Mutations in a nanobody against a Pseudomonadota transmembrane protein

Target, a transmembrane protein from Pseudomonadota (possibly one domain of it): MTDPRIGEVIAWWQDAVEEWFSQSPAFDAAVRRGFAPLHEAAMVGELAAWRDTPEGCLAMLILHDQYPRNAFRGTREMYRTDPQALSVARHAWRQGFIDRVPQDLRLFMLLPFAHSETLEDQNQSVALHRRDLPSGLHRARRHRDIIARFGRFPHRQPIFERALTPKEIRYLNTGGFQG

Starting nanobody, numbered sequentially along the chain: QVQLVESGGALVQPGGSLRLSCAASGFTISSYSTRWYRQAPGKEREWVAAILRIGGYTTYEDSVKGRFTISRDDARNTVYLQMNSLKPEDTAVYYCAARRFVIDSGTGRLVSYLHWGQGTQVTVSS

Co-folded model of the target and the binder:
């Protein structure tokens, strides 16, 4: 029997398509109000059975990869569950689930690879975007180029209170990707 | 029979106000998210405003923020667009659309239901 919360997460997220990348504080607050308990449940492993279906994996990825970027914007907590998201995304890839998710939402199956700071995961991101979401290929290549060049995302380093190298400072100051 | 009907479009002078209605029959409007779009002559259809199903969250395209307000009246099964401080560039046919996503209990797959109205003309001219 399908957990009805899977559909609730996906429907709510699709309903909010205009806000996915808006960085709106009001939207961030709505995301926190709507999904804080489910994100906590995902973190502690209570939703593990969701990985058995394409839709379950999509909902898990929204909760692990997207929710923190809204709910914890500007803090290190934005990235806290990226490892769990990547694990689910790899599982979904191995199970052949990615192309069974609607094309409008397929981005969220792929973003965990693009958010990784390893070149291997970035190569996978580009390959999967080329195959399953060509419209996002430019962005995927940009992310890979950053990791190939610096080994990490320079824009994240101030959030973690880490020093930037002179090369990274020049990159950010001359139009480099800010996140 | 499922139907979504816009009304309230008119000719108004710059600076004027209009309220558009988007009335639903055959389904419950509050079970859907509802969006207003507009299409000016010779242009692509563009999104204007949305009211989401959950929480009644509203959001607007930048050029209409502060001037337009989307709202929903559950008792009348109707979504409204209040348009104030109208400008000539607001001239367009305005459309509403209602969308709902559900998991199909028989298949477990995500299904969407989408209903469009036929549009109502708004003309802002002196």
């Amino acid at each position: 029997m399908t957990d009805p919360r899977i559909g609730e997460v996906i429907a709510w997220w699709q309903d909010a398509v205009e806000e996915w990348f808006s960085q709106s504080p009001a939207f961030d607050a709505a995301v926190r109000r709507g999904f804080a308990p489910l994100h906590e449940a995902a973190m502690v492993g209570e939703l593990a059975a969701w990985r058995d279906t394409p839709e379950g994996c999509l909902a898990m990825l929204i909760l692990h990869d997207q929710y923190p970027r809204n709910a914890f914007r500007g803090t290190r907590e934005m990235y806290r569950t990226d490892p769990q998201a990547l694990s689910v995304a790899r599982h979904a890839w191995r199970q052949g689930f990615i192309d069974r998710v609607p094309q409008d939402l397929r981005l969220f199956m792929l973003l965990p690879f693009a958010h990784s700071e390893t070149l291997e995961d970035q190569n996978q991101s580009v390959a999967l975007h080329r195959r399953d979401l060509p419209s996002g290929l430019h962005r995927a290549r940009r992310h890979r180029d950053i990791i190939a060049r610096f080994g990490r995302f320079p824009h994240r380093q101030p959030i973690f209170e880490r020093a930037l190298t002179p090369k990274e400072i020049r990159y950010l100051n001359t139009g480099g990707f800010q996140g | 029979q499922v139907q979504l009907v816009e009304s309230g479009g008119a000719l108004v002078q710059p600076g004027g106000s209009l309220r558009l209605s988007c009335a639903a029959s055959g389904f419950t409007i509050s079970s859907y998210s509802t969006r207003w779009y507009r299409q000016a002559p010779g242009k692509e259809r563009e999104w204007v405003a949305a009211i989401l199903r959950i929480g009644g969250y509203t959001t607007y395209e930048d050029s209409v923020k502060g001037r337009f307000t989307i709202s929903r009246d559950d008792a009348r099964n109707t979504v409204y667009l209040q348009m104030n401080s109208l400008k000539p560039e607001d001239t367009a046919v305005y459309y509403c659309a209602a969308r709902r996503f559900v998991i199909d209990s028989g298949t477990g797959r995500l299904v969407s239901y989408l209903h469009w109205g036929q549009g109502t003309q708004v003309t802002v001219s002196s």

All structures and binding outcomes here were computed, and none was tested experimentally.

Mutant 1. The binder's Ser33 to Met variant was predicted to perform worse than the reference, initially the starting design. In CDR1, Ser33 had hydrogen-bonded to and rested against target Asp15. Methionine is larger and lacks the hydroxyl, a possible cause, although the mutant could not be placed reliably.

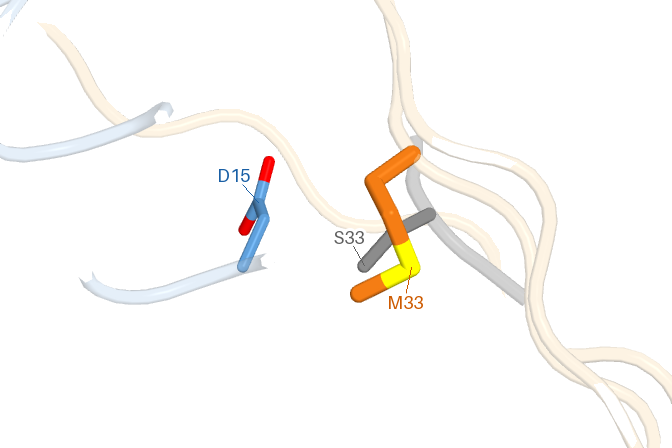
Ser33 to Met beside target Asp15, with the old side chain gray, the new one orange and the target blue. Only one of the repeated predictions is pictured each time, with dashes for its possible hydrogen bonds; a bond that most other predictions lack is treated as absent in the text.

Mutant 2. With Ser33 to Tyr and Ile54 to Glu in place, the binder was expected to bind far worse. The mutations put a ring at the position facing target Asp15 and a charge where CDR2 had met target Trp12. No dependable pose emerged, and their effects could not be separated.

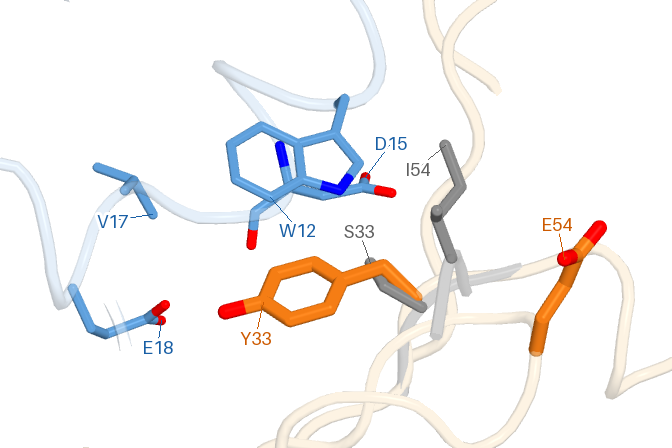
Ser33 to Tyr and Ile54 to Glu, overlaid on the earlier pose, with target Trp12, Asp15, Val17 and Glu18.

Mutant 3. The form with Phe101 to Tyr and Ile103 to Leu, both in CDR3, was predicted to grip more tightly and became the reference. Tyr101 kept target Ala11 and Gln14 and added Asp15, while Leu103 kept target Gly7 and Glu55 and added Ile6. Binder Leu110 also reached target Gln14. Broader packing along this helix probably helped, but neither mutation could be credited alone.

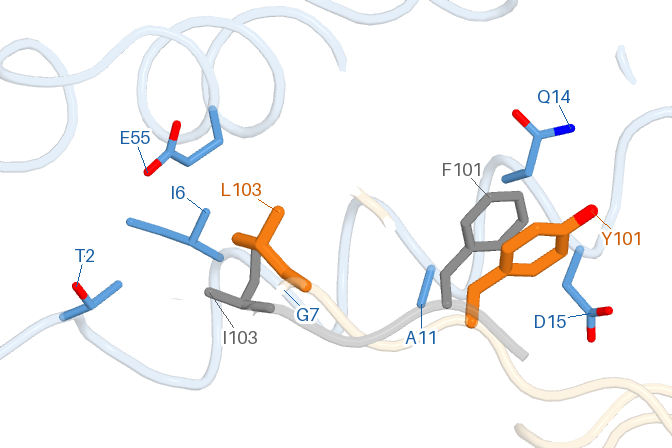
Phe101 to Tyr and Ile103 to Leu with target Ile6, Gly7, Ala11, Gln14, Asp15 and Glu55.

Mutant 4. The binder with Ser33 to Arg was expected to bind far less avidly than the reference. Arginine might have replaced the hydrogen bond to target Asp15 with a salt bridge, but the complex could not be modeled with confidence. As with methionine, size seemed a likely obstacle.

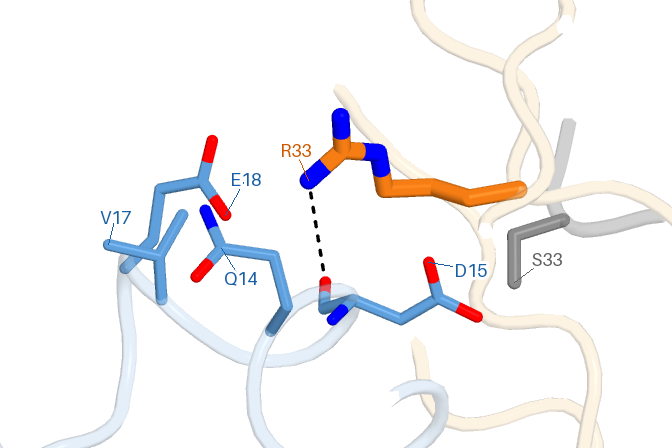
Ser33 to Arg with target Gln14, Asp15, Val17 and Glu18.

Mutant 5. For Thr59 to Ala with Tyr101 to Asn, the computed verdict was much worsened binding. Alanine lacked the CDR2 hydroxyl that had bonded to target Glu19, and asparagine lacked the ring that had covered target Ala11, Gln14 and Asp15. Either loss could have mattered, and the new pose was uncertain.

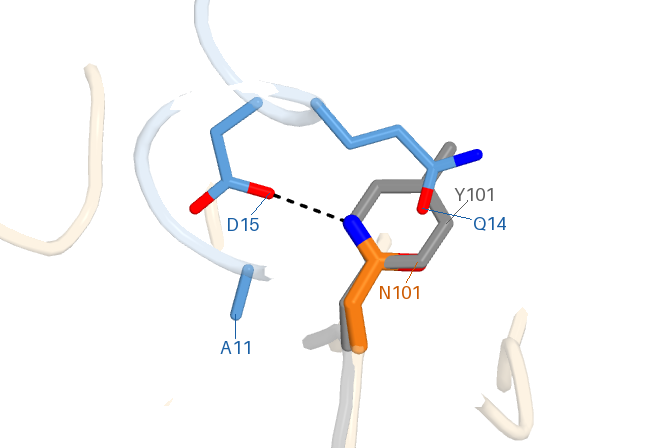
Tyr101 to Asn with target Ala11, Gln14 and Asp15.

Mutant 6. The Gly56 to Asp variant was predicted to outperform the reference and replaced it, carrying Tyr101 and Leu103 forward. Gly56, in CDR2, had made no lasting target contact, and aspartate only grazed target Arg33. Binder Arg35 lost its salt bridge to target Glu18. Attraction between Asp56 and target Arg33 was conceivable, but the contacts did not explain the gain.

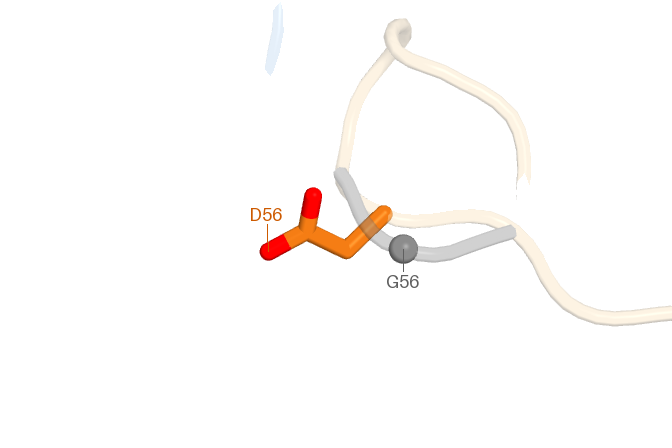
Gly56 to Asp, with no target residue near enough to draw.

Mutant 7. With Leu52 to Lys and Ile54 to Phe in CDR2, predicted binding was far worse. Lys52 traded leucine's contact with target Ala16 for packing and a backbone hydrogen bond at Asp15, plus a salt bridge to Glu18. Phe54 touched target Ala11 and Trp12, whereas isoleucine had engaged Trp12, Val31 and Phe35. The binder shifted, and its Arg53, Tyr101 and Leu110 each lost a contact. The new polar bonds apparently could not repay the lost packing.

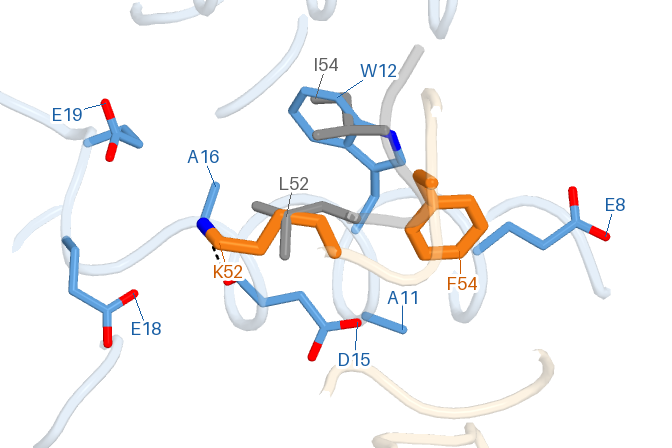
Leu52 to Lys and Ile54 to Phe with target Ala11, Trp12, Asp15, Ala16 and Glu18.

Mutant 8. The form with Arg53 to Thr and Ser105 to Thr was computed to grip less tightly. In CDR2, Arg53 had lain against target Trp12, while Thr53 hydrogen-bonded to it instead. In CDR3, Thr105 met target Thr2, where serine had lacked a steady partner. Losing the long side chain against the indole ring seemed the likelier cost, though this pair could not establish it.

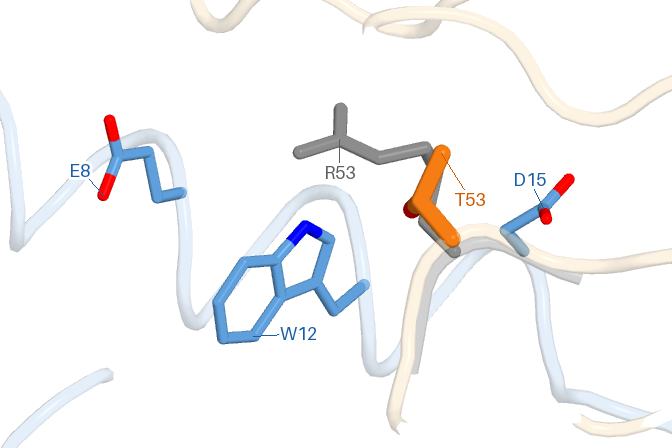
Arg53 to Thr with target Glu8, Trp12 and Asp15.

Mutant 9. The binder with Ile54 to Tyr and Tyr101 to Asn was expected to bind far less avidly. Ile54 had occupied the hydrophobic patch of target Trp12, Val31 and Phe35, and Tyr101 had covered target Ala11, Gln14 and Asp15. With both altered and no trustworthy pose, the blame could not be divided.

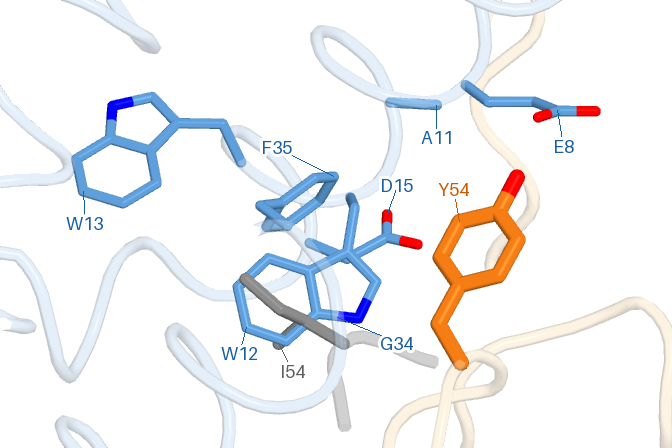
Ile54 to Tyr with target Ala11, Trp12, Trp13, Gly34 and Phe35.

Mutant 10. For Leu52 to Tyr, the modeled verdict was sharply worsened binding. Tyrosine kept leucine's contact with target Ala16, added Glu19 and Phe27, and hydrogen-bonded to Glu18. However, binder Arg53 left target Trp12, and binder Ile54 left target Val31. The ring seemed to win its contacts at its neighbors' expense.

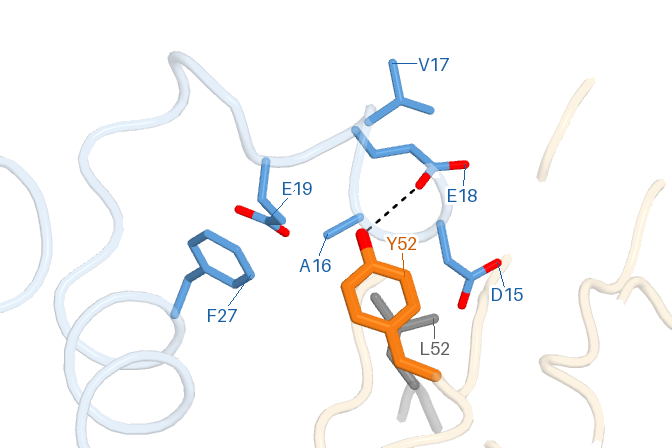
Leu52 to Tyr with target Ala16, Glu18, Glu19 and Phe27.

Mutant 11. The Ile54 to Phe variant was predicted to perform far worse than the reference. Phenylalanine retained target Trp12 but lost Val31 and Phe35. Binder Arg53 also came off Trp12, and the backbone of binder Gly55 lost its hydrogen bond to target Arg33. Both side chains are hydrophobic, so the patch probably selected for isoleucine's smaller, branched shape.

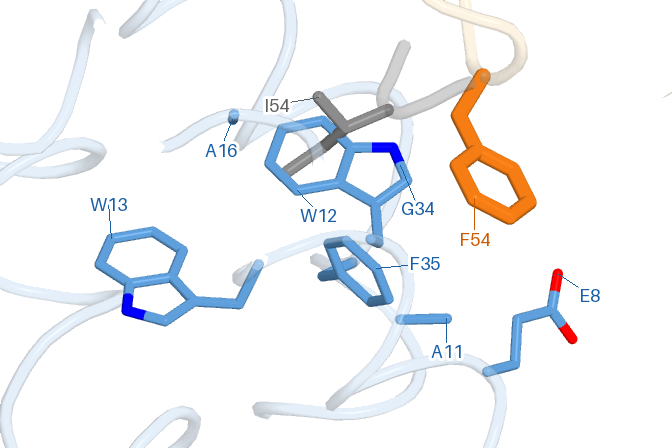
Ile54 to Phe with target Ala11, Trp12, Ala16 and Phe35.

Mutant 12. With Ile29 to Leu and Ile54 to Phe in place, modeled binding was again far worse. Neither residue at CDR1 position 29 consistently touched the target, and the contact changes matched those of Phe54 alone. Leu29 offered no evident rescue.

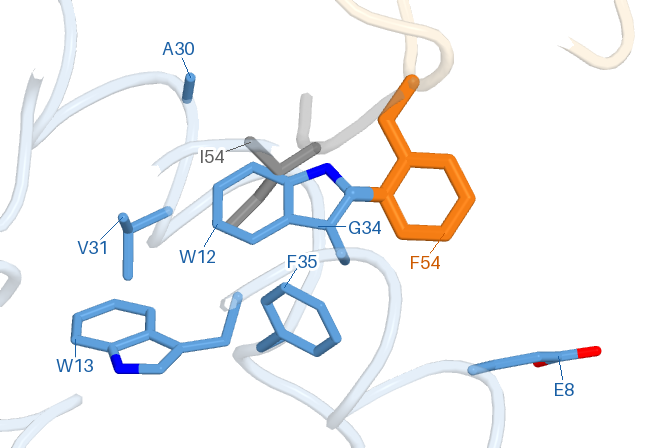
Ile54 to Phe with target Trp12, Ala30, Val31 and Phe35.

Mutant 13. The form with Gly55 to Ala and Tyr101 to Gly was predicted to grip far less tightly. Ala55 merely brushed target Arg33, without glycine's backbone hydrogen bond. Gly101 scarcely reached target Ala11 and gave up Gln14 and Asp15, and binder Leu110 also lost Gln14. Either mutation could have contributed.

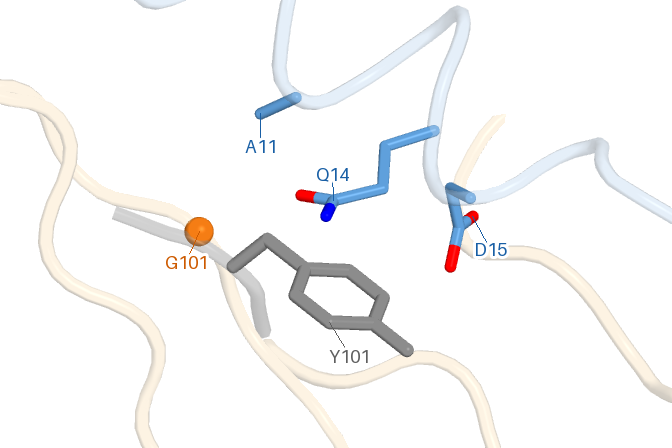
Tyr101 to Gly with target Ala11, Gln14 and Asp15.

Mutant 14. The binder with Arg53 to Tyr was expected to bind far less avidly. Tyrosine abandoned target Trp12 and only skimmed Asp15. Binder Ile54 lost target Val31 and Phe35, and binder Gly55 lost its bond to target Arg33, suggesting that arginine had helped seat this stretch of CDR2.

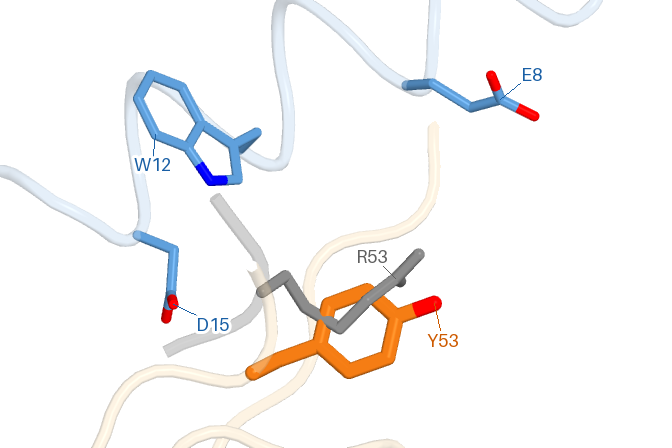
Arg53 to Tyr with target Glu8, Trp12 and Asp15.

Mutant 15. For Tyr101 to Val, the computed verdict was greatly worsened binding. Valine held target Ala11 and Gln14 but not Asp15. Binder Ile54, Gly55 and Leu110 lost target Val31, Arg33 and Gln14, respectively. This single mutation suggested that the ring's reach mattered, consistent with the asparagine and glycine mutants.

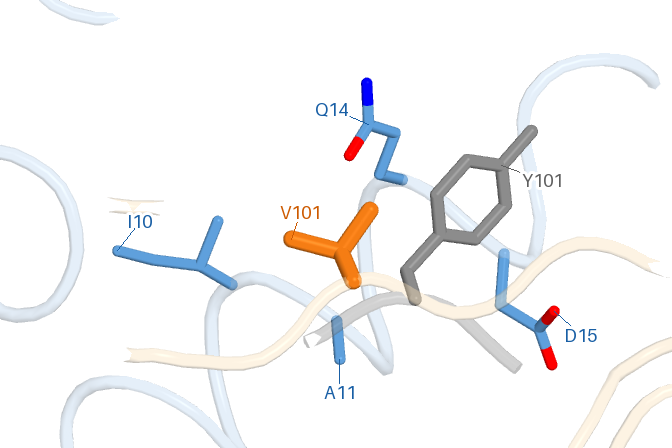
Tyr101 to Val with target Ile10, Ala11, Gln14 and Asp15.

Mutant 16. The Arg53 to Thr variant was predicted to perform far worse than the reference. A hydrogen bond again replaced packing against target Trp12, apparently a poor exchange. The smaller loss in mutant 8 suggested that binder Thr105 had partly compensated there.

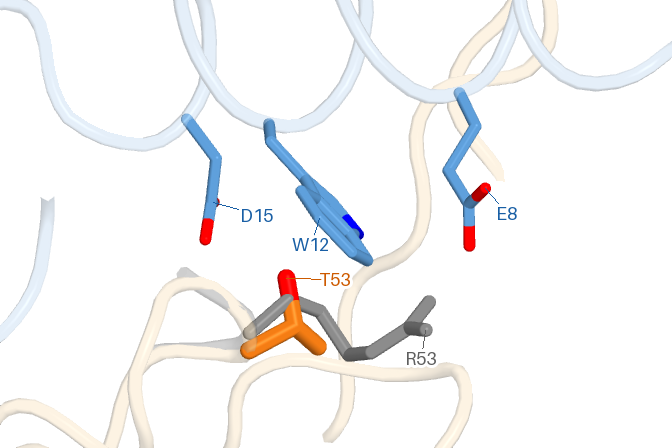
Arg53 to Thr with target Glu8, Trp12 and Asp15.

The best design was mutant 6, combining Gly56 to Asp, Phe101 to Tyr and Ile103 to Leu. It was predicted to bind far better than the start, with a confidently modeled interface.

Final sequence: QVQLVESGGALVQPGGSLRLSCAASGFTISSYSTRWYRQAPGKEREWVAAILRIGDYTTYEDSVKGRFTISRDDARNTVYLQMNSLKPEDTAVYYCAARRYVLDSGTGRLVSYLHWGQGTQVTVSS

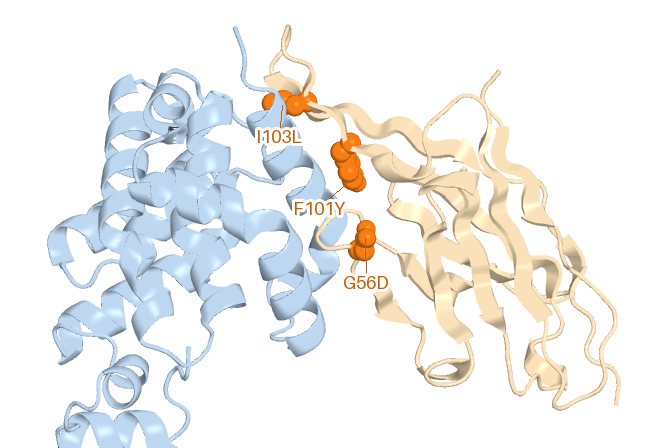
The final complex, with the target pale blue, the binder pale orange and the mutated side chains as orange spheres.

The predictions favored close packing by both CDR2 and CDR3. In CDR2, that meant aliphatic Leu52 on target Ala16, long Arg53 on Trp12, and branched Ile54 on Trp12, Val31 and Phe35. Binder Gly55 bonded through its backbone to target Arg33, and aspartate was preferred to glycine at 56. Binder Tyr57, never varied, engaged target Glu19, Ala26, Phe27 and Ala30. In CDR3, aromatic Tyr101 lay across target Ala11, Gln14 and Asp15, with binder Leu103 and Leu110 along the same helix. Target Asp15 was also held by the binder's small, polar Ser33 and positively charged Arg35.

The predictions disfavored bulk at binder position 33, rings at 52, 53 or 54, threonine at 53, and small side chains at 101. They also argued against trading packing for polar bonds: the salt bridge from binder Arg35 to target Glu18 returned in several mutants predicted to bind far worse.